Designing a helical minibinder against Contactin-associated protein-like 2

A binder at this site has to grip a surface made mostly of loops, where a few hydrophobic side chains lie among charged groups and polar backbone. The target was Contactin-associated protein-like 2 from Nematostella vectensis, possibly a single domain of it. All complexes here were modeled, and all binding outcomes are predictions drawn from them.

Target sequence: MVTRDGIGVTIIGHDSENRTKVQGFEEPGSYSRDIAYQTSVTQLEALALQSNQCEQFVKYECKSAVIYSHLTLKRYFWWVSRKGDTKYSWGGAPIDSDMCGCAVSDDGCSTATVRCNNCVLTSGIKCNCDVNDNVWREDSGLLVGKEHLPVMQLRTGDTGGSGEEAYYTLGKLNCY

Starting binder, 67 residues: QKSEKIEALIEAQFDAQANKLYAKYRKKLKAAENSSSKVRLAIKMAYKKEYGKLYKVFQAQMEAAQQ

Folding the sequences together gives this model.
């Protein structure tokens, strides 16, 4: 446990903290990474219960790789909660929103300093990665929710074609 | 105000063009539903190429409208 702004923070590391490349996995969720934490699942549950809140950073960098496809109407990237539930929130959006953070923020869809470049579509999920072009883009942010964290598994897809690639970075669990 | 109206027209045009492209490639994917994964991937990659060209035109139009 460490202190941040006068508040005790318990920090739990895992085996997947390094920025990790994903390529060659086309079908939704065909890449799978189980996250092994420094403490047991029972200890993680106890920590979450006794904490006011938990948070965890996640970053997904993409080049021609989507989180959600408007073509196929399928989600290609998700995570699995501590309780085993599939979650579709990215880029710091509220965990149960099924959205990317850029889509819930006024700044994220502003035409002046666009953080969510796919904001022009009138419906569906709007993530920076879903521009789906040959430009490196990113959906990143802080996940907040002790009832769901930590991230136990990452599932990705849409990296099977030539030039399709992605990286993810999963931070440590922080509970306070 | 004039810029906001022009941007809205550019956005509406892009959205309409993207929807036509989705419909075209959804038909191709449906027709190939019993085809190999390589065939289906090739269709998706062709879609991605066309979408990329459309998006680049859209970006250029938006950039010009904002100057």
């Amino acid at each position: 446990m460490v202190t941040r702004d006068g508040i005790g923070v318990t920090i739990i590391g895992h085996d997947s903290e390094n920025r990790t490349k994903v390529q060659g996995f086309e079908e939704p969720g065909s890449y799978s990474r189980d996250i092994a934490y420094q403490t047991s699942v029972t200890q993680l549950e106890a920590l979450a219960l006794q904490s006011n809140q938990c948070e965890q950073f996640v970053k997904y960098e993409c080049k021609s790789a989507v989180i959600y496809s408007h073509l196929t109407l399928k989600r290609y990237f998700w995570w699995v909660s501590r309780k085993g539930d599939t979650k579709y929130s990215w880029g710091g959006a509220p965990i149960d929103s099924d959205m990317c953070g850029c889509a819930v923020s006024d700044d994220g869809c502003s035409t002046a300093t666009v953080r969510c470049n796919n904001c022009v579509l009138t419906s569906g999920i709007k993530c920076n990665c879903d521009v789906n072009d040959n430009v490196w883009r990113e959906d990143s942010g802080l996940l907040v929710g002790k009832e769901h964290l930590p991230v136990m598994q990452l599932r990705t897809g849409d990296t099977g074609g030539s030039g399709e690639e992605a990286y993810y970075t999963l931070g440590k669990l922080n509970c306070y | 105000q004039k810029s906001e109206k022009i941007e809205a027209l550019i956005e509406a045009q892009f959205d309409a063009q993207a929807n036509k492209l989705y419909a075209k490639y959804r038909k191709k994917l449906k027709a190939a539903e019993n085809s190999s994964s390589k065939v289906r991937l090739a269709i998706k990659m062709a879609y991605k190429k066309e979408y990329g060209k459309l998006y680049k035109v859209f970006q250029a139009q938006m950039e010009a409208a904002q100057q």

The binder met the target with two helices. Each variant was compared with the parent sequence, the best design up to that point. Mutated positions always belong to the binder, and the residues they contact belong to the target.

The first variant changed lysine 44 to arginine and phenylalanine 58 to tyrosine, both in helix 2. Lys44 had formed a salt bridge with the target's Glu26, while Phe58 had no stable partner. The pair was predicted to be very harmful, leaving no reliable binding mode. Arginine keeps the charge, so its shape or the added tyrosine hydroxyl may have fitted poorly.

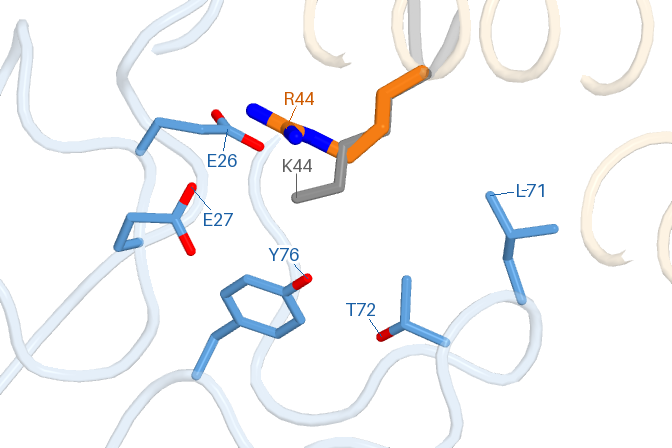
Lysine 44 to arginine, overlaid on the parent's pose near target Glu26, Leu71 and Tyr76, with the old side chain gray, the new one orange and target residues blue. Throughout, dashed lines are the polar contacts of just the one model drawn; the text counts only contacts that most of the models share.

Next came glutamate 7 to asparagine, arginine 26 to lysine and tyrosine 55 to methionine. Glu7 had no regular contact, Arg26 in helix 1 hydrogen-bonded to the backbone of His70 and Leu71, and Tyr55 rested on Val131. These were predicted to be severely harmful, and the binder's placement became uncertain. Lysine has fewer hydrogen-bond donors than arginine, one possible cause among the three changes.

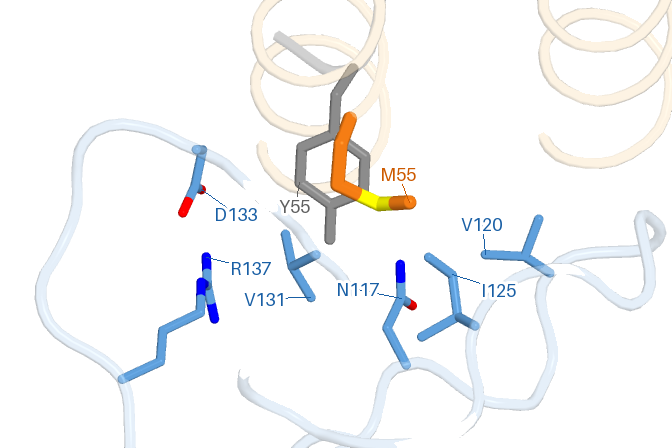
Tyrosine 55 to methionine, with target Val120, Ile125 and Val131.

Phenylalanine 14 to tyrosine was paired with tyrosine 51 to histidine. Phe14 had leaned on Val120, and Tyr51 only grazed Asn118 and Val131. The combination was predicted to be harmful. No dependable complex emerged, so contacts could not explain why.

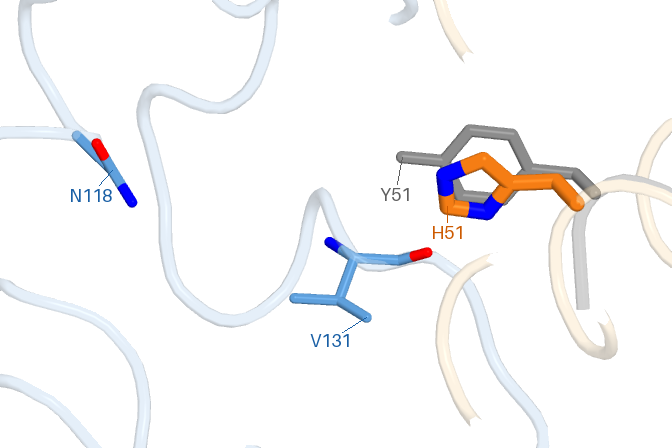
Tyrosine 51 to histidine, with target Asn118 and Val131.

Another variant carried aspartate 15 to asparagine and tyrosine 47 to phenylalanine. Asp15 had brushed the loop from Val120 to Thr122, and Tyr47 lay against Leu71. Predicted to be helpful, both mutations entered the parent sequence. Asn15 hydrogen-bonded to the Val120 backbone and touched Leu121, while Phe47 stayed on Leu71, now joined by the binder's Tyr22. A neutral amide may suit that backbone better than a carboxylate, and phenylalanine may suit the leucine, though neither was tried alone.

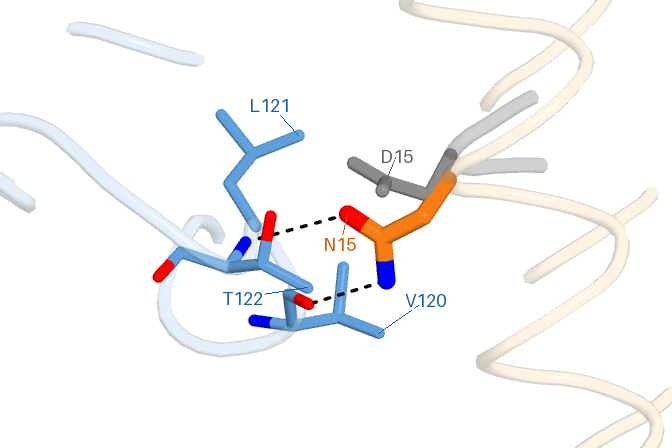
Aspartate 15 to asparagine, with target Val120, Leu121 and Thr122.

Glutamate 11 to glutamine accompanied arginine 26 to tyrosine. In the parent, Glu11 paired with Arg115 and touched Val120, and Arg26 held the backbone of His70 and Leu71. The variant was predicted to be strongly harmful. The binder shifted, Gln11 lost its partners, and Tyr26 merely skimmed Leu71 and Leu73. Removing two polar anchors probably loosened helix 1.

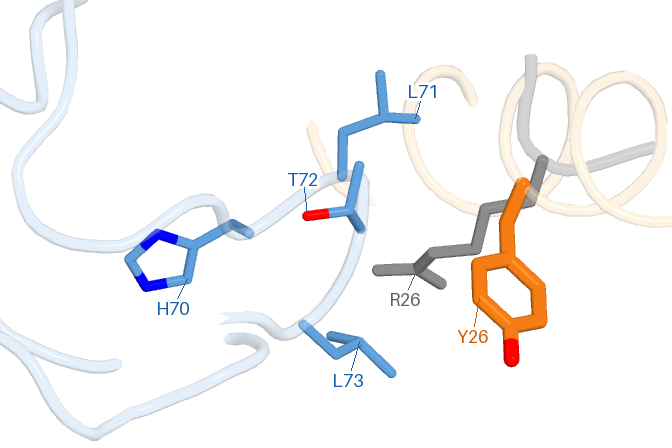
Arginine 26 to tyrosine, with target His70, Leu71 and Leu73.

The following variant combined glutamate 7 to methionine, valine 39 to lysine and tyrosine 51 to histidine. Only Tyr51 had a steady contact, by now a hydrogen bond to Asn118. The set was predicted to be helpful, and all three were kept. His51 bonded to the Val131 backbone, while Met7 and Lys39 stayed clear of the target. That makes histidine the likeliest contributor and casts suspicion on Tyr14 in the earlier pairing, although the backgrounds differed.

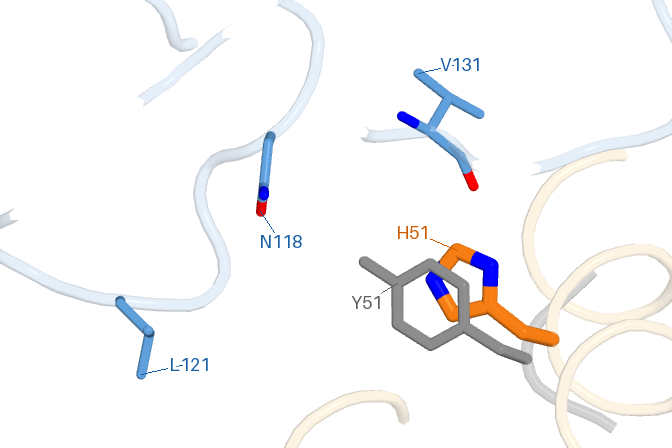
Tyrosine 51 to histidine, with target Asn118, Leu121 and Val131.

Lysine 56 to arginine and glutamine 59 to glutamate altered two helix 2 residues without lasting contacts. Together they were predicted to be helpful and were carried forward. Glu59 formed a salt bridge with Arg115, whereas Arg56 hardly reached Asp133. The binder's His51 also settled against Ile125 and Val131, and its Tyr55 bonded to the Asn118 backbone. The new charge pair plausibly steadied this end of the helix.

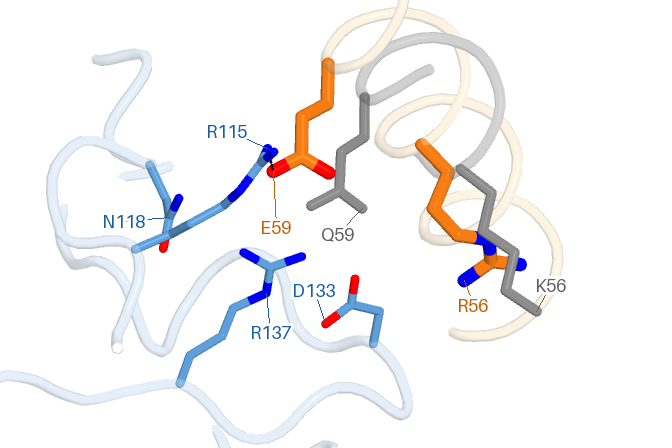
Glutamine 59 to glutamate and lysine 56 to arginine, with target Arg115 and Asp133.

Helix 1 then received glutamate 11 to aspartate, phenylalanine 14 to isoleucine and tyrosine 22 to arginine. Glu11 had contacted Val120 and Thr122, Phe14 covered Ser123 and Ile125, and Tyr22 lay on His70 and Leu71 while bonding to the Ser123 backbone. The prediction was that this would be harmful. Asp11 paired with Arg115, but Ile14 lost contact, Arg22 lacked the Ser123 bond, and the binder's His51 and Tyr55 left Ile125. The salt bridge apparently could not make up for those losses.

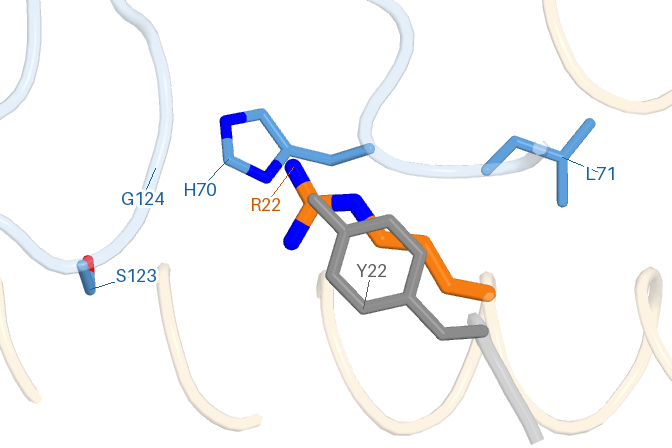
Tyrosine 22 to arginine, with target His70, Leu71 and Ser123.

Leucine 29 to phenylalanine and phenylalanine 47 to tyrosine changed two residues that both pressed on Leu71. This was predicted to be highly harmful, and the model found no convincing placement. Tyr47 had been accommodated in the starting design, so crowding by Phe29 is a reasonable suspicion.

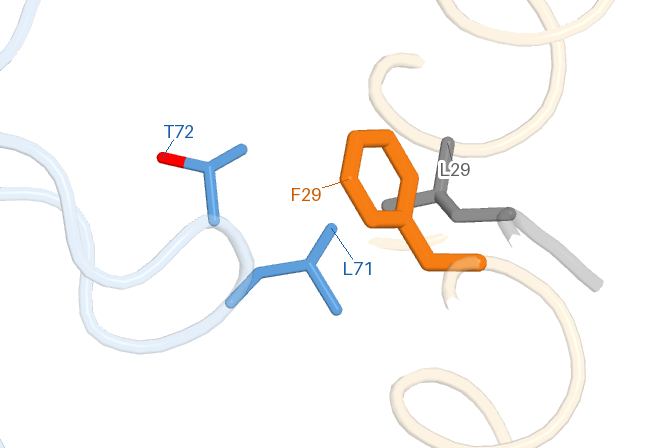
Leucine 29 to phenylalanine, with target Leu71 and Thr72.

A further variant introduced asparagine 15 to leucine, lysine 44 to aspartate and glycine 52 to aspartate. Asn15 now hydrogen-bonded to Ser123, Lys44 paired with Glu26, and Gly52 sat at the edge of Asp133. The changes were predicted to be very harmful, with no trustworthy complex. Both aspartates would face target carboxylates, suggesting repulsion, and a leucine side chain cannot hydrogen-bond.

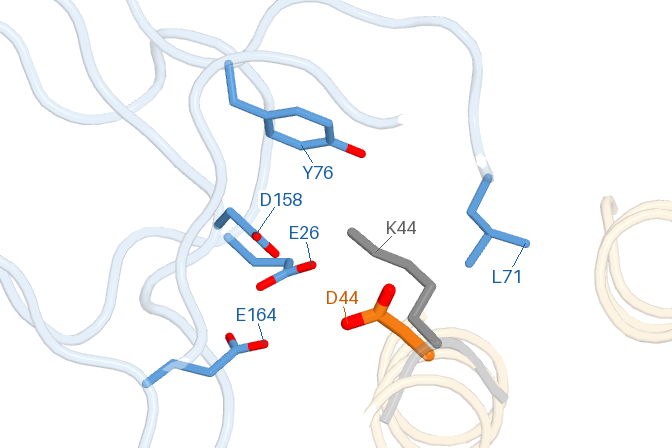
Lysine 44 to aspartate, with target Glu26, Asp158 and Glu164.

Arginine 26 to valine and phenylalanine 47 to isoleucine replaced two more neighbors of Leu71, including the donor to its backbone. They too were predicted to be severely harmful, leaving the docking unresolved. Short, branched side chains probably could neither reach that backbone nor cover the leucine.

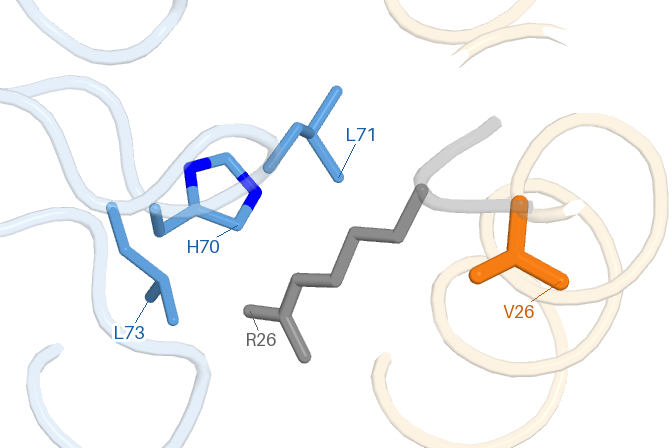
Arginine 26 to valine, with target His70, Leu71 and Leu73.

Asparagine 15 to tyrosine and glycine 52 to tyrosine put rings in place of the Ser123 partner and the glycine near Asp133. A strongly harmful effect was predicted. Tyr15 met Thr122 and Tyr52 met Asp133, but the binder moved, and its Glu11 and Phe14 lost contacts along that stretch from Val120 to Ser123. The added bulk may have pushed the helices out of position.

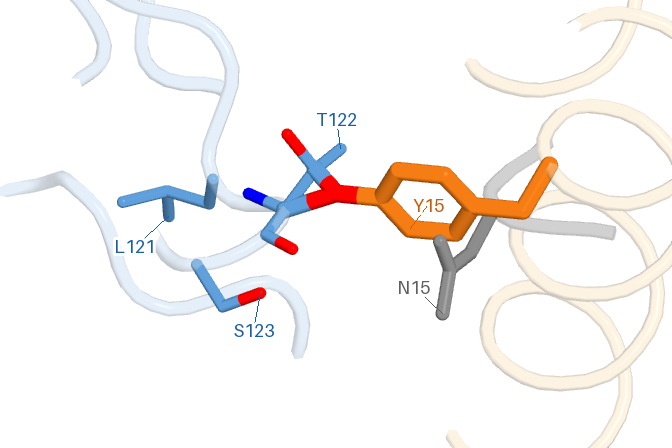
Asparagine 15 to tyrosine, with target Leu121, Thr122 and Ser123.

Asparagine 15 to lysine was tried with lysine 44 to leucine, at the positions that engaged Ser123 and Glu26. The variant was predicted to be highly harmful. Lys15 lay against Thr122, Leu44 scarcely touched the target, and the binder's Glu59 lost Arg115. Hydrophobic contact seemed a poor substitute for the original polar bonds.

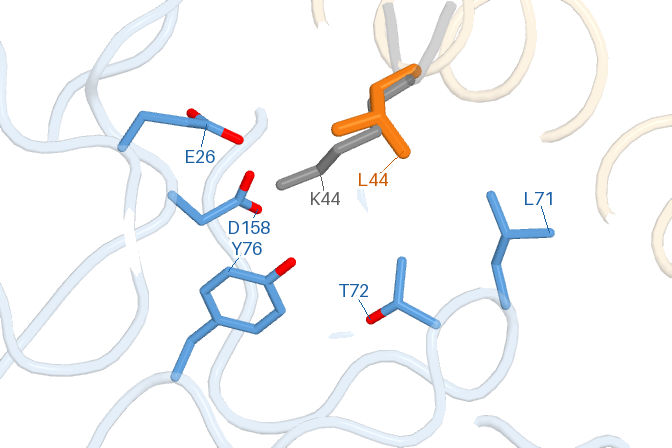
Lysine 44 to leucine, with target Glu26, Leu71 and Thr72.

Tyrosine 22 to methionine came with tyrosine 55 to glutamate. Tyr22 had linked Leu71 with Ser123, and Tyr55 spanned Asn118, Ile125 and Val131. Replacing both was predicted to be very harmful, and no credible arrangement remained. Each tyrosine had supplied both packing and a backbone hydrogen bond, which the substitutes were unlikely to match.

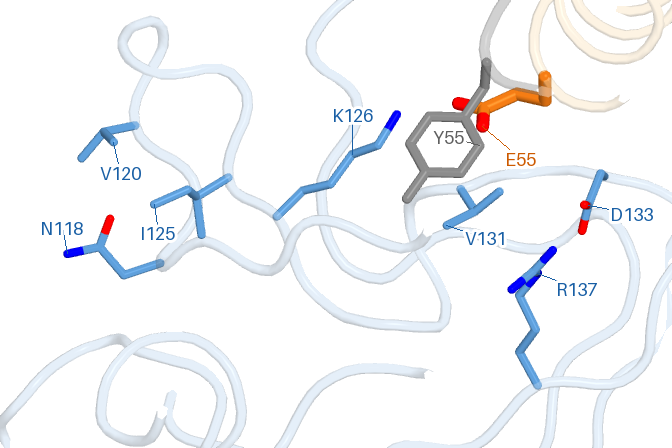
Tyrosine 55 to glutamate, with target Asn118, Ile125 and Val131.

Leucine 29 to tyrosine, arginine 56 to lysine and glutamate 59 to arginine affected a contact with Leu71, a faint one with Asp133 and the salt bridge to Arg115. They were predicted to be severely harmful. Tyr29 moved to Thr72, Lys56 had no partner, and Arg59 lay against Val114. Charge reversal beside Arg115 and the lost Leu71 packing could both have contributed.

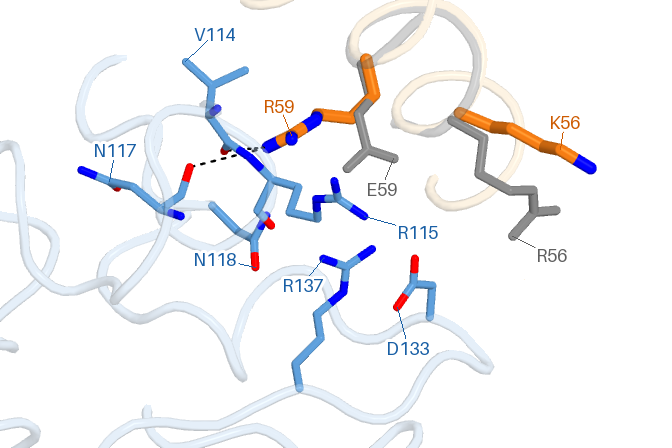
Glutamate 59 to arginine and arginine 56 to lysine, with target Val114, Arg115 and Asp133.

The best design overall was the seventh variant, carrying Met7, Asn15, Lys39, Phe47, His51, Arg56 and Glu59. It was predicted to bind far better than the starting design, with a confidently modeled interface.

Final sequence: QKSEKIMALIEAQFNAQANKLYAKYRKKLKAAENSSSKKRLAIKMAFKKEHGKLYRVFEAQMEAAQQ

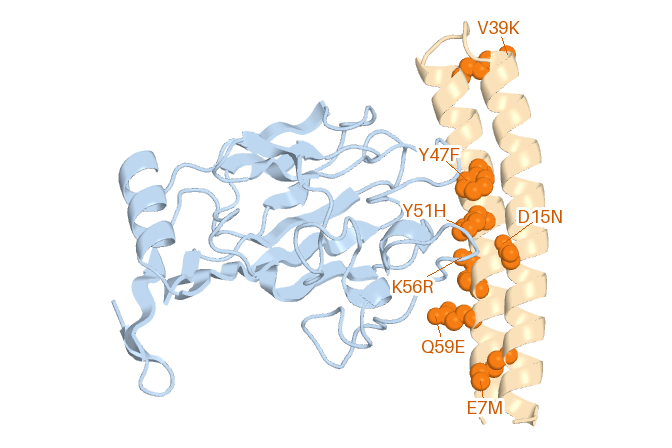
The final complex, with the target pale blue, the binder pale orange and side chains differing from the start as orange spheres.

The predictions favored surrounding the target's Leu71 with binder Tyr22, Leu29 and Phe47, while Arg26 bonded to the adjacent backbone. Along the target loop from Asn118 to Ile125 and at Val131, they favored rings at binder positions 14, 51, 55 and 58, with Glu11 and a small amide at 15 supplying hydrogen bonds. Charges were best matched, with binder Lys44 facing Glu26, Lys48 facing Asp158 and Glu164, and Glu59 facing Arg115. Since mutations always came in groups, individual effects remain inferences. The models argued against replacing the binder's Arg26, Lys44 or the tyrosines at 22 and 55, adding bulk at 15, 29 or 52, and placing like charges opposite each other.